Reshaping a nanobody against a PilZ domain-containing protein

A phenylalanine on a helix near the end of the chain was the only aromatic residue in this binding site. It belonged to a PilZ domain-containing protein from Exiguobacterium, and it shared the site with threonines, largely polar strands and proline-bearing loops. All structures and outcomes here were computed rather than measured, with the effect of each swap inferred from a prediction of the interface.

Target sequence: MKIKRNESFRYQFDQPVSGEFYLVKEGRRTPVGSMKIHNLSPSGMAIATPLKLPIDRSMSIVVEFSLLPGLEPLKLNGRILHEKWLDDQRLYGILLETMKEEQQQIIDMIKQFVKTTS

Starting nanobody sequence: EVQLVESGGGLVQPGGSLRLSCAASGRLSSFKFTAWYRQAPGKGRELVAGIYKNGYTQYADSVKGRFTISRDNAKNTLYLQMNSLRPEDTAVYYCVASNSYNISSSGSYSEPGVYWGQGTLVTVSS

Modelled complex:
């Protein structure tokens, strides 16, 4: 995997990766839902889910995923930016509200994924 | 639809050995990830050992050096050789085959493209 400094690159999975999420509004959270991760970067991700998600500035999304079995899952806060249709499915663009350490954890997890699955 | 059937579980004394087998109705070598998971009483399912499509293997720290995962493509069978068994290895052992490189850790319902066997009980007790 190659990342250029002047461009925003997302790692595209050849098979979507399973994860879980819930939504939070005013300190209350929804039941856990399942998602498929189509791409991932240190600051964002695209997900598919059978659930219709609101695009609401007062809500946040918490995502939880591990790209490989046995790795400690990452649990990250984010916001749903938009939805779009691609290849007959609804994809949601998620802005991940990540700190520097979390961004590095995402990079390391992608590197480990590529090394293990190549 | 893929069917997985585990066998080889049983009662064994500490220090003993068992070999688990998992027969599959679909071609195991075509999956991205095939593995053994286990669930001890009162605990969640945990990865024991896995083998990726490219042949790379992964083991839980608690079993490294004692357990060996292998796949026989001619027999279409996944194996787990378990040596130096301890009472803490007591669990139901599940075979799993996945079209994805990960498996949901929550395990709360069927995940598309992930197939689980029924499990085989391993009891390690004197």
């Amino acid at each position: 995997m190659k990342i250029k400094r002047n461009e925003s690159f997302r790692y595209q999975f050849d098979q979507p990766v399973s994860g879980e999420f819930y939504l939070v509004k005013e300190g209350r959270r929804t039941p856990v839902g399942s998602m498929k991760i189509h791409n991932l970067s240190p600051s964002g991700m695209a997900i598919a889910t059978p659930l219709k998600l609101p695009i609401d500035r007062s809500m946040s999304i918490v995502v939880e995923f591990s790209l490989l079995p046995g790795l400690e899952p990452l649990k990250l806060n984010g916001r749903i930016l938009h939805e779009k249709w691609l290849d007959d499915q609804r994809l949601y663009g998620i802005l991940l509200e990540t700190m520097k350490e979390e961004q590095q954890q995402i990079i390391d997890m992608i590197k480990q994924f590529v090394k293990t699955t190549s | 639809e893929v069917q997985l059937v585990e066998s080889g579980g049983g009662l064994v004394q500490p220090g003993g050995s068992l070999r688990l087998s998992c027969a599959a109705s679909g071609r195991l070598s075509s999956f991205k990830f095939t593995a053994w998971y286990r669930q001890a009483p009162g605990k969640g399912r945990e990865l024991v050992a896995g083998i990726y499509k490219n042949g790379y293997t992964q083991y839980a720290d608690s079993v490294k050096g004692r357990f060996t995962i292998s796949r026989d493509n001619a027999k279409n069978t996944l194996y787990l050789q378990m040596n130096s068994l301890r009472p803490e290895d007591t669990a139901v052992y599940y075979c799993v085959a996945s079209n994805s490189y990960n498996i949901s850790s929550s395990g709360s319902y069927s995940e598309p493209g992930v197939y689980w066997g029924q499990g085989t009980l391993v009891t390690v007790s004197s």

Numbering ran sequentially along each chain, with no antibody scheme, and every swap was in the binder. At the start, K32 in the binder's first binding loop, CDR1, lay against target Q15, while binder F33 and framework L47 met target P69. In CDR2, Y52, N54 and Y56 gathered around target T116. In CDR3, Y101 rested on the target's phenylalanine, F113, and N102, S106 and E111 reached the target's strands. Each step began from the best design so far, called the parent.

Step 1 made N102G in CDR3, and the predicted consequence for complex formation was a loss. The asparagine had rested on target V17 and S18 and hydrogen-bonded to the backbone of target S18 and S66. Glycine has no side chain and loosens a loop, and the variant could not be placed reliably. This parent probably depended on the asparagine's contacts, and it stayed unchanged.

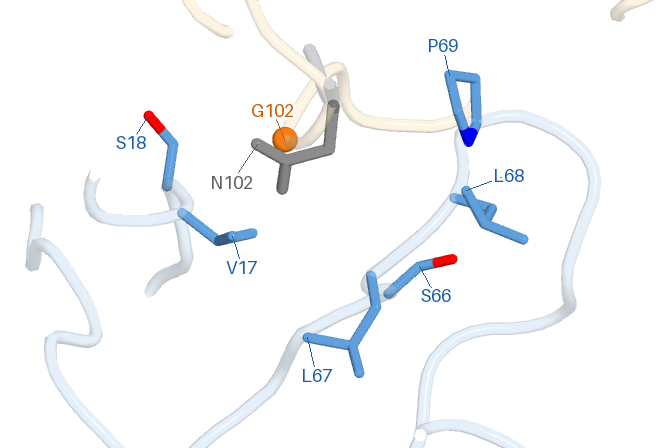
N102G near target V17, S18 and S66, with the old side chain gray, the new residue orange and target residues blue. Throughout, dashed lines are the polar contacts of just the one model drawn; some don't hold up in repeat predictions, and the text doesn't count them.

Step 2 combined N99F, Y101A, N102S and E111Y in CDR3, and modelled recognition of the target was poorer. Binder N99 had only grazed target Q15, but Y101 had covered target F113 and T117, N102 had bonded to target backbone, and E111 had formed a salt bridge with target K36. No dependable pose emerged. Losing the ring, the amide or the charge could each have mattered, and the set was dropped.

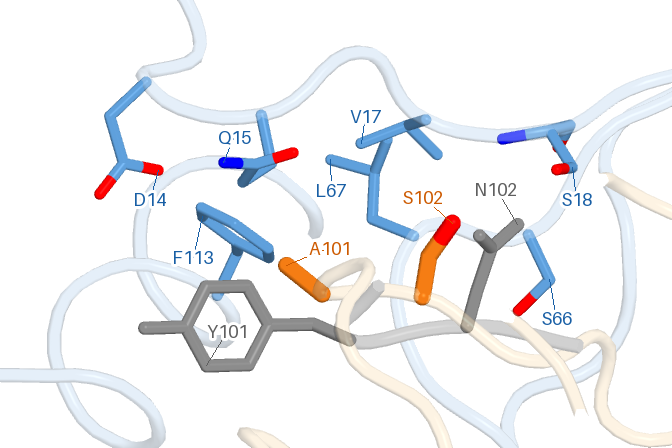
N102S and Y101A laid onto the parent's pose, near target V17, S18, S66 and F113.

Step 3, Y52M in CDR2, left predicted affinity diminished versus the parent. The tyrosine had lain against target L68 and T116, whereas the methionine variant's position was uncertain. A flexible chain may have been a poor substitute for a rigid ring in these surroundings, so tyrosine stayed.

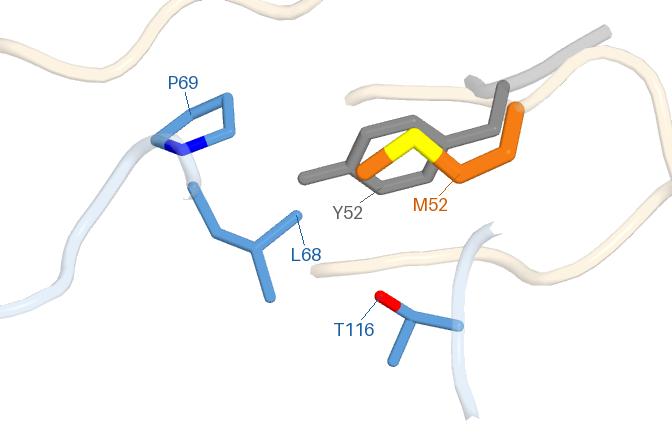
Y52M beside target L68, P69 and T116.

Step 4 made E111D in CDR3, which brought a predicted gain in complex formation. The glutamate had hydrogen-bonded to target S18 and paired with target K36. Aspartate, with the same charge on a chain one carbon shorter, only brushed those residues, so the contacts did not explain the gain. This variant became the parent.

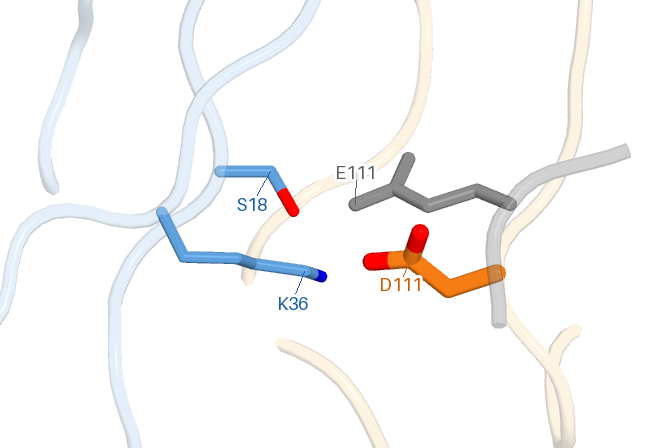
E111D beside target S18 and K36.

In step 5, the variant with Q58E in CDR2 and N102G, S105P and D111E in CDR3 was predicted to recognize the target less well. Binder Q58 had hydrogen-bonded to the backbone of target P69, while binder S105 had no steady partner. The new contacts could not be trusted. The set repeated one unfavorable swap and reversed a favorable one, either of which might have contributed, and it was discarded.

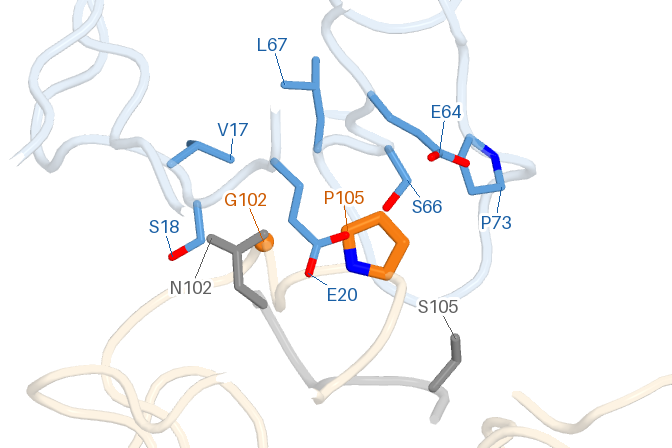
N102G and S105P near target S18, E20, E64 and S66.

Step 6 joined Y56K and Q58N with N102G and D111E, and expected affinity fell far below the parent's. It replaced the binder ring lying on target T116, shortened the residue reaching target P69 and removed the asparagine bonded to target S18 and S66. No clear arrangement was found. Disturbing CDR2 and CDR3 together may have deepened the loss, and the parent stood.

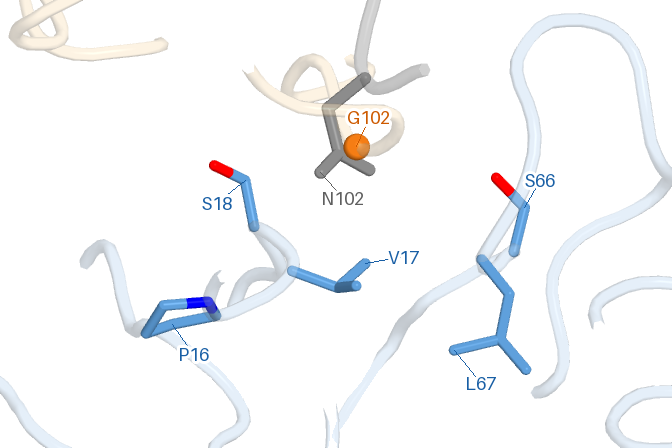
N102G near target P16, V17, S18 and S66.

Step 7 tried Y52L, and the computed result for complex formation was a large loss. The parent's tyrosine had spanned target L68, P69 and T116, and the leucine variant had no convincing placement. Leucine is hydrophobic but shorter, which suggested that this particular parent relied on the ring's reach. The swap was not kept.

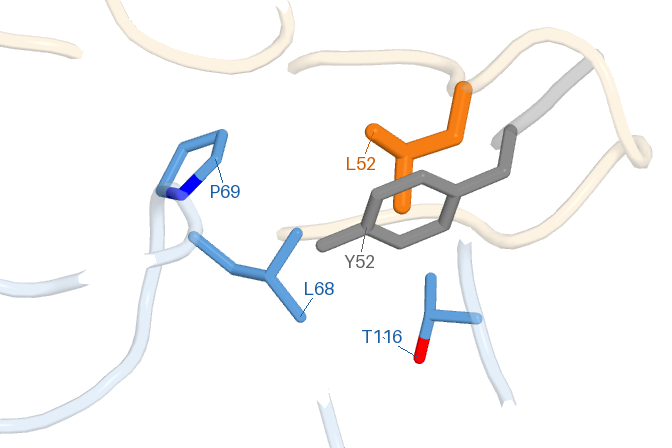
Y52L beside target L68, P69 and T116.

In step 8, the N102D variant showed poorer predicted recognition. Aspartate still touched and hydrogen-bonded to target S18 and gained a salt bridge with target K36, but the bonds to the backbone of target S18 and S66 were gone. Asparagine's side chain can donate hydrogen bonds to backbone carbonyls, which a charged aspartate cannot. The new charge pair apparently did not compensate, and asparagine remained.

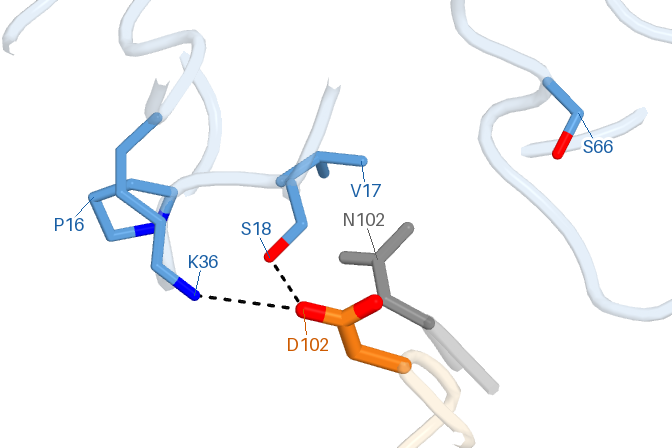
N102D near target S18, K36 and S66.

Step 9 introduced K32Y, Y56Q, Q58Y and S100Y across all three loops, and predicted affinity improved over the parent. Binder Y32 leaned on target Q15 where lysine had made a hydrogen bond. Binder Q56 kept the contact with target T116 and added a bond to its backbone. Binder Y58 traded a backbone bond for packing against target P69 and G70, and binder Y100 met target K36 where serine had lacked a steady partner.

The pose also shifted, bringing the backbone of binder N99 into a hydrogen bond with target Q15, and binder Y101 onto target D14. Tyrosine rings generally suit proline and the hydrocarbon parts of lysine and glutamine, so broader packing was a plausible reason, although no swap was isolated. All four were carried forward.

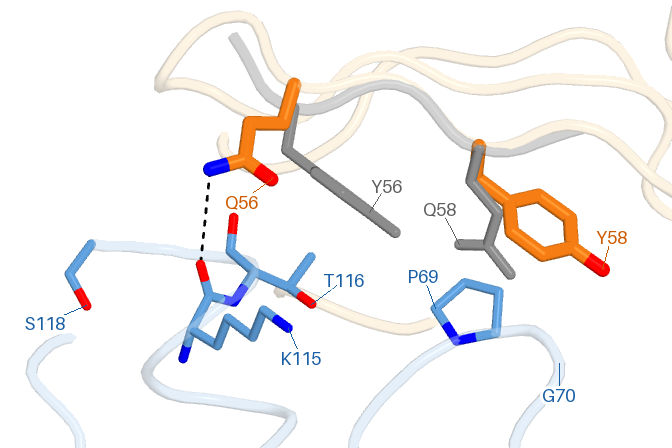
Q58Y and Y56Q near target P69, G70 and T116, with the old binder laid onto the new pose.

Step 10 made Y32A, Y52R, Y101L and D111E, with a large predicted loss in complex formation. The three tyrosines had between them covered target D14, Q15, L68, P69 and the helix, and binder D111 had by now formed a salt bridge with target K36. The variant gave no reliable pose, perhaps because so much aromatic surface went at once, and it was set aside.

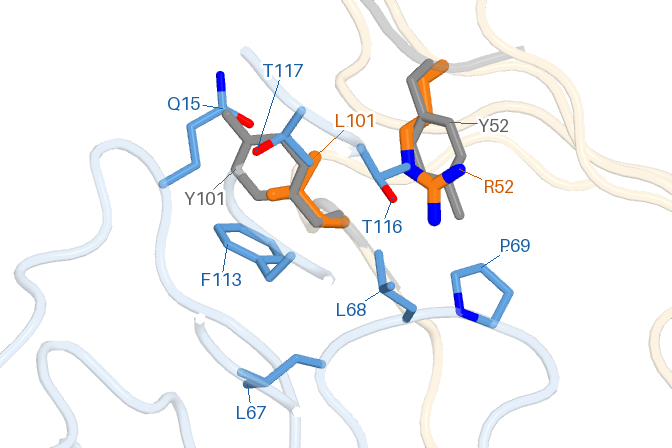
Y101L and Y52R near target Q15, L68, F113 and T116.

With Y52E, N54Y and Y101Q in step 11, modelled recognition was far poorer. Binder N54 had hydrogen-bonded to the backbone of target T116, T117 and S118, a role that a bulky ring would probably fill badly. The other swaps put polar groups where tyrosines had met the target's hydrophobic L68 and F113. Without a trustworthy new structure, these explanations stayed tentative. The parent was retained.

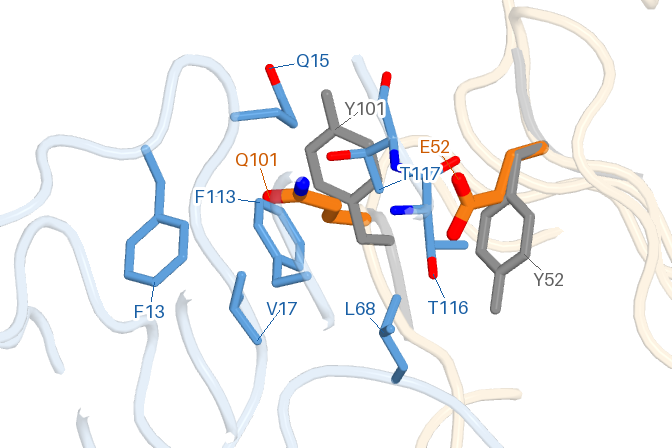
Y101Q and Y52E laid onto the parent's pose, near target Q15, L68, F113 and T116.

Step 12 brought L28I in CDR1, Y52L in CDR2 and S110N in CDR3, and expected affinity rose far above the parent's. The new residues did little directly. Binder I28, like the leucine before it, had no steady contact, and N110 just reached target S34. Binder L52 only skimmed target L68, P69, T116 and T117, where tyrosine had packed against the first three.

Elsewhere, binder Y101 gained backbone-to-backbone hydrogen bonds with target P16 and S18 and packed on target V17 in place of D14. Binder N54 and N102 lost their bonds to the backbone of target S118 and S18, respectively. The strand-like pairing of CDR3 may have driven the gain. Since Y52L alone had fared badly in step 7, its effect seemed to depend on the surrounding sequence. All three swaps entered the parent.

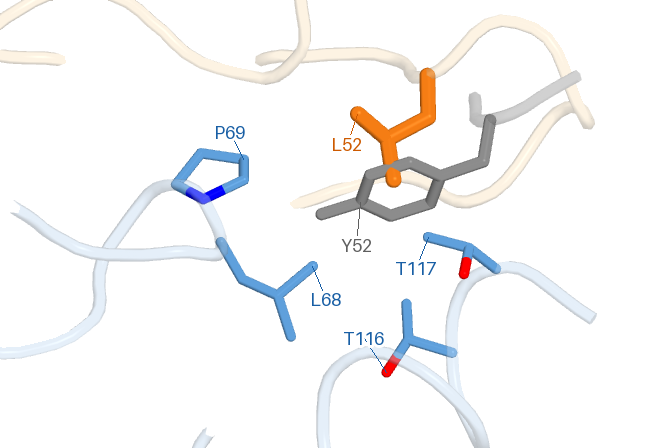
Y52L beside target L68, P69, T116 and T117.

Step 13 made Y32K, I103V, S106N and D111P, and the predicted consequence was a large loss in complex formation. Binder Y32 had lain on target Q15, I103 had grazed target S18, S106 had hydrogen-bonded to target E20, and D111 had paired with target K36. Proline removes that charge and constrains the backbone, making it a reasonable suspect, but the variant's placement was unresolved and the cause could not be assigned. Nothing was kept.

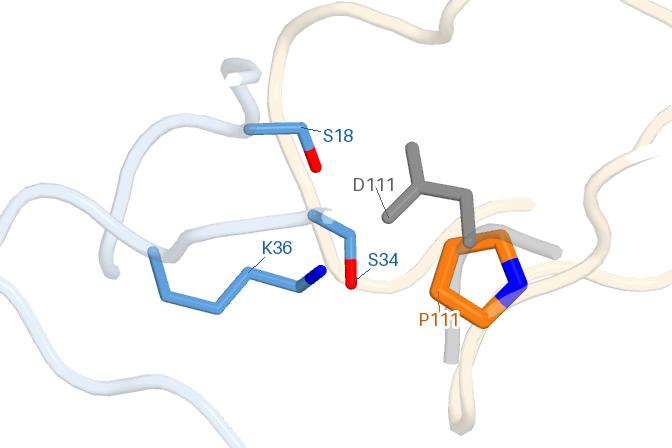
D111P laid onto the parent's pose, near target S18, S34 and K36.

In step 14, the L52I, S98G and Y101F variant had far poorer predicted recognition. Binder L52 and S98 had touched the target only lightly, whereas Y101 had packed broadly and hydrogen-bonded to target D14. Phenylalanine keeps the ring but lacks the hydroxyl. That omission, a looser CDR3 or altered branching at binder position 52 might have been responsible. No firm pose distinguished them, and the parent stayed.

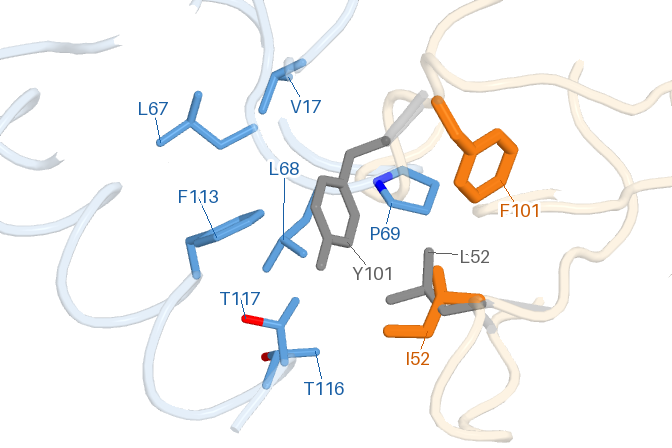
Y101F and L52I laid onto the parent's pose, near target V17, L68, F113 and T116.

Step 15 combined Y32R, N102D, S105K and P112L, leaving computed affinity greatly diminished. Besides the contact of binder Y32 with target Q15, the parent had hydrogen bonds from N102 to the backbone of target S66, from S105 to target E20, and from the backbone of P112 to target K36. Lysine might seem a natural partner for that glutamate, but any benefit was apparently outweighed. The variant could not be positioned with confidence and was dropped.

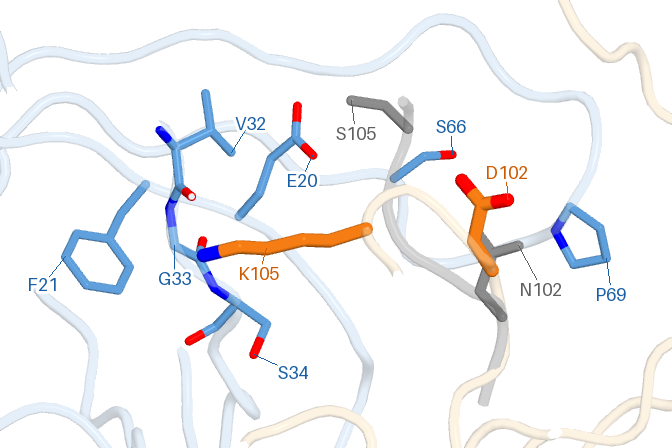
N102D and S105K laid onto the parent's pose, near target E20, S34, S66 and P69.

Step 16 placed Y101K, S104K and S105N in CDR3, for a large loss in modelled complex formation. Binder Y101 had nestled among target Q15, V17, F113 and T117, while the two serines had sat by target E20. No credible pose remained. Lysine probably could not replace a ring in that partly hydrophobic spot, though the larger residues along the target strand may also have hurt. The parent was unchanged.

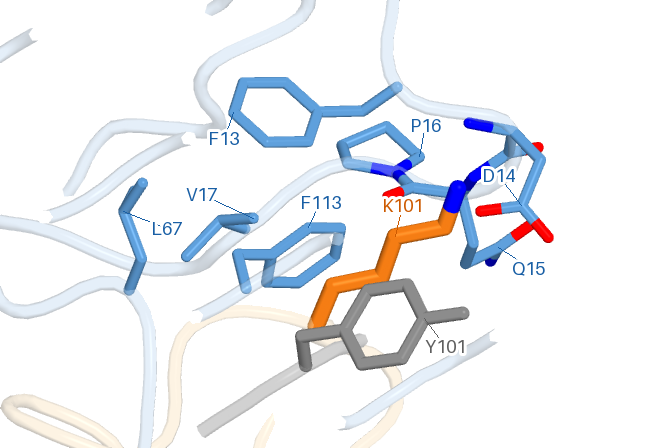
Y101K laid onto the parent's pose, near target D14, Q15, V17 and F113.

Step 17 returned to N102G alone, and predicted affinity was retained at about the parent's level. The asparagine had bonded to the backbone of target S66 and rested on target P69. Glycine instead used its own backbone to hydrogen-bond to target S18. The contrast with step 1 suggested that CDR3 now had enough support elsewhere, possibly from binder Y101. With no gain, the parent kept its asparagine.

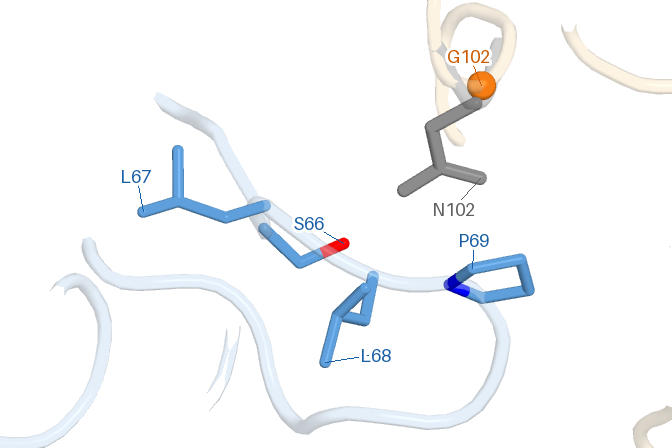
N102G near target S66, L67, L68 and P69.

The best design overall came from step 12 and was predicted to bind far better than the start. It carried L28I, K32Y, Y52L, Y56Q, Q58Y, S100Y, S110N and E111D.

Final nanobody sequence: EVQLVESGGGLVQPGGSLRLSCAASGRISSFYFTAWYRQAPGKGRELVAGILKNGQTYYADSVKGRFTISRDNAKNTLYLQMNSLRPEDTAVYYCVASNYYNISSSGSYNDPGVYWGQGTLVTVSS

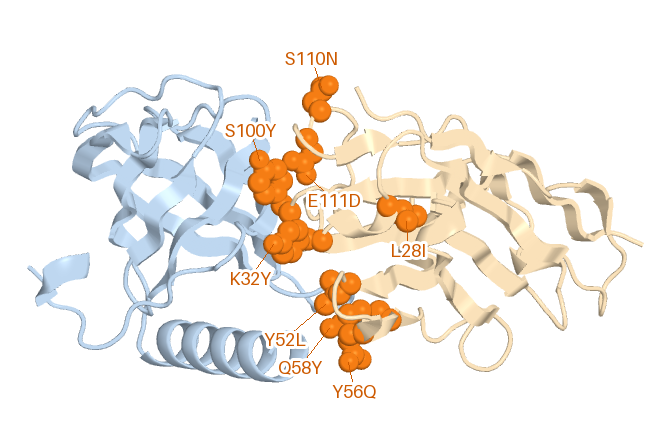
The whole final complex, with the target pale blue, the binder pale orange and side chains that differ from the start as orange spheres.

The predictions favored a binder centered on tyrosine at position 101, packed against target V17, F113 and T117, hydrogen-bonded to target D14, and paired through its backbone with target P16 and S18. Around it they favored aromatic cover, with binder Y32 and Y100 on target Q15 and binder F33 and Y58 on target P69. Amides at binder positions 54 and 56 suited target T116, serines at 105 and 106 suited target E20, and aspartate was preferred to glutamate at 111, opposite target K36. Most of these preferences came from grouped swaps or the final structure, and only the aspartate's advantage was isolated.

The predictions disfavored every set that replaced binder Y101, even with phenylalanine, and every set that introduced lysine or arginine, though other swaps always came along. At binder position 102 they favored asparagine over aspartate and tolerated glycine only in the final design. At position 52 they favored tyrosine early, accepted leucine only alongside other swaps, and disfavored both sets that put a charge there. For those two positions, a result in one parent was a poor guide to the result in another.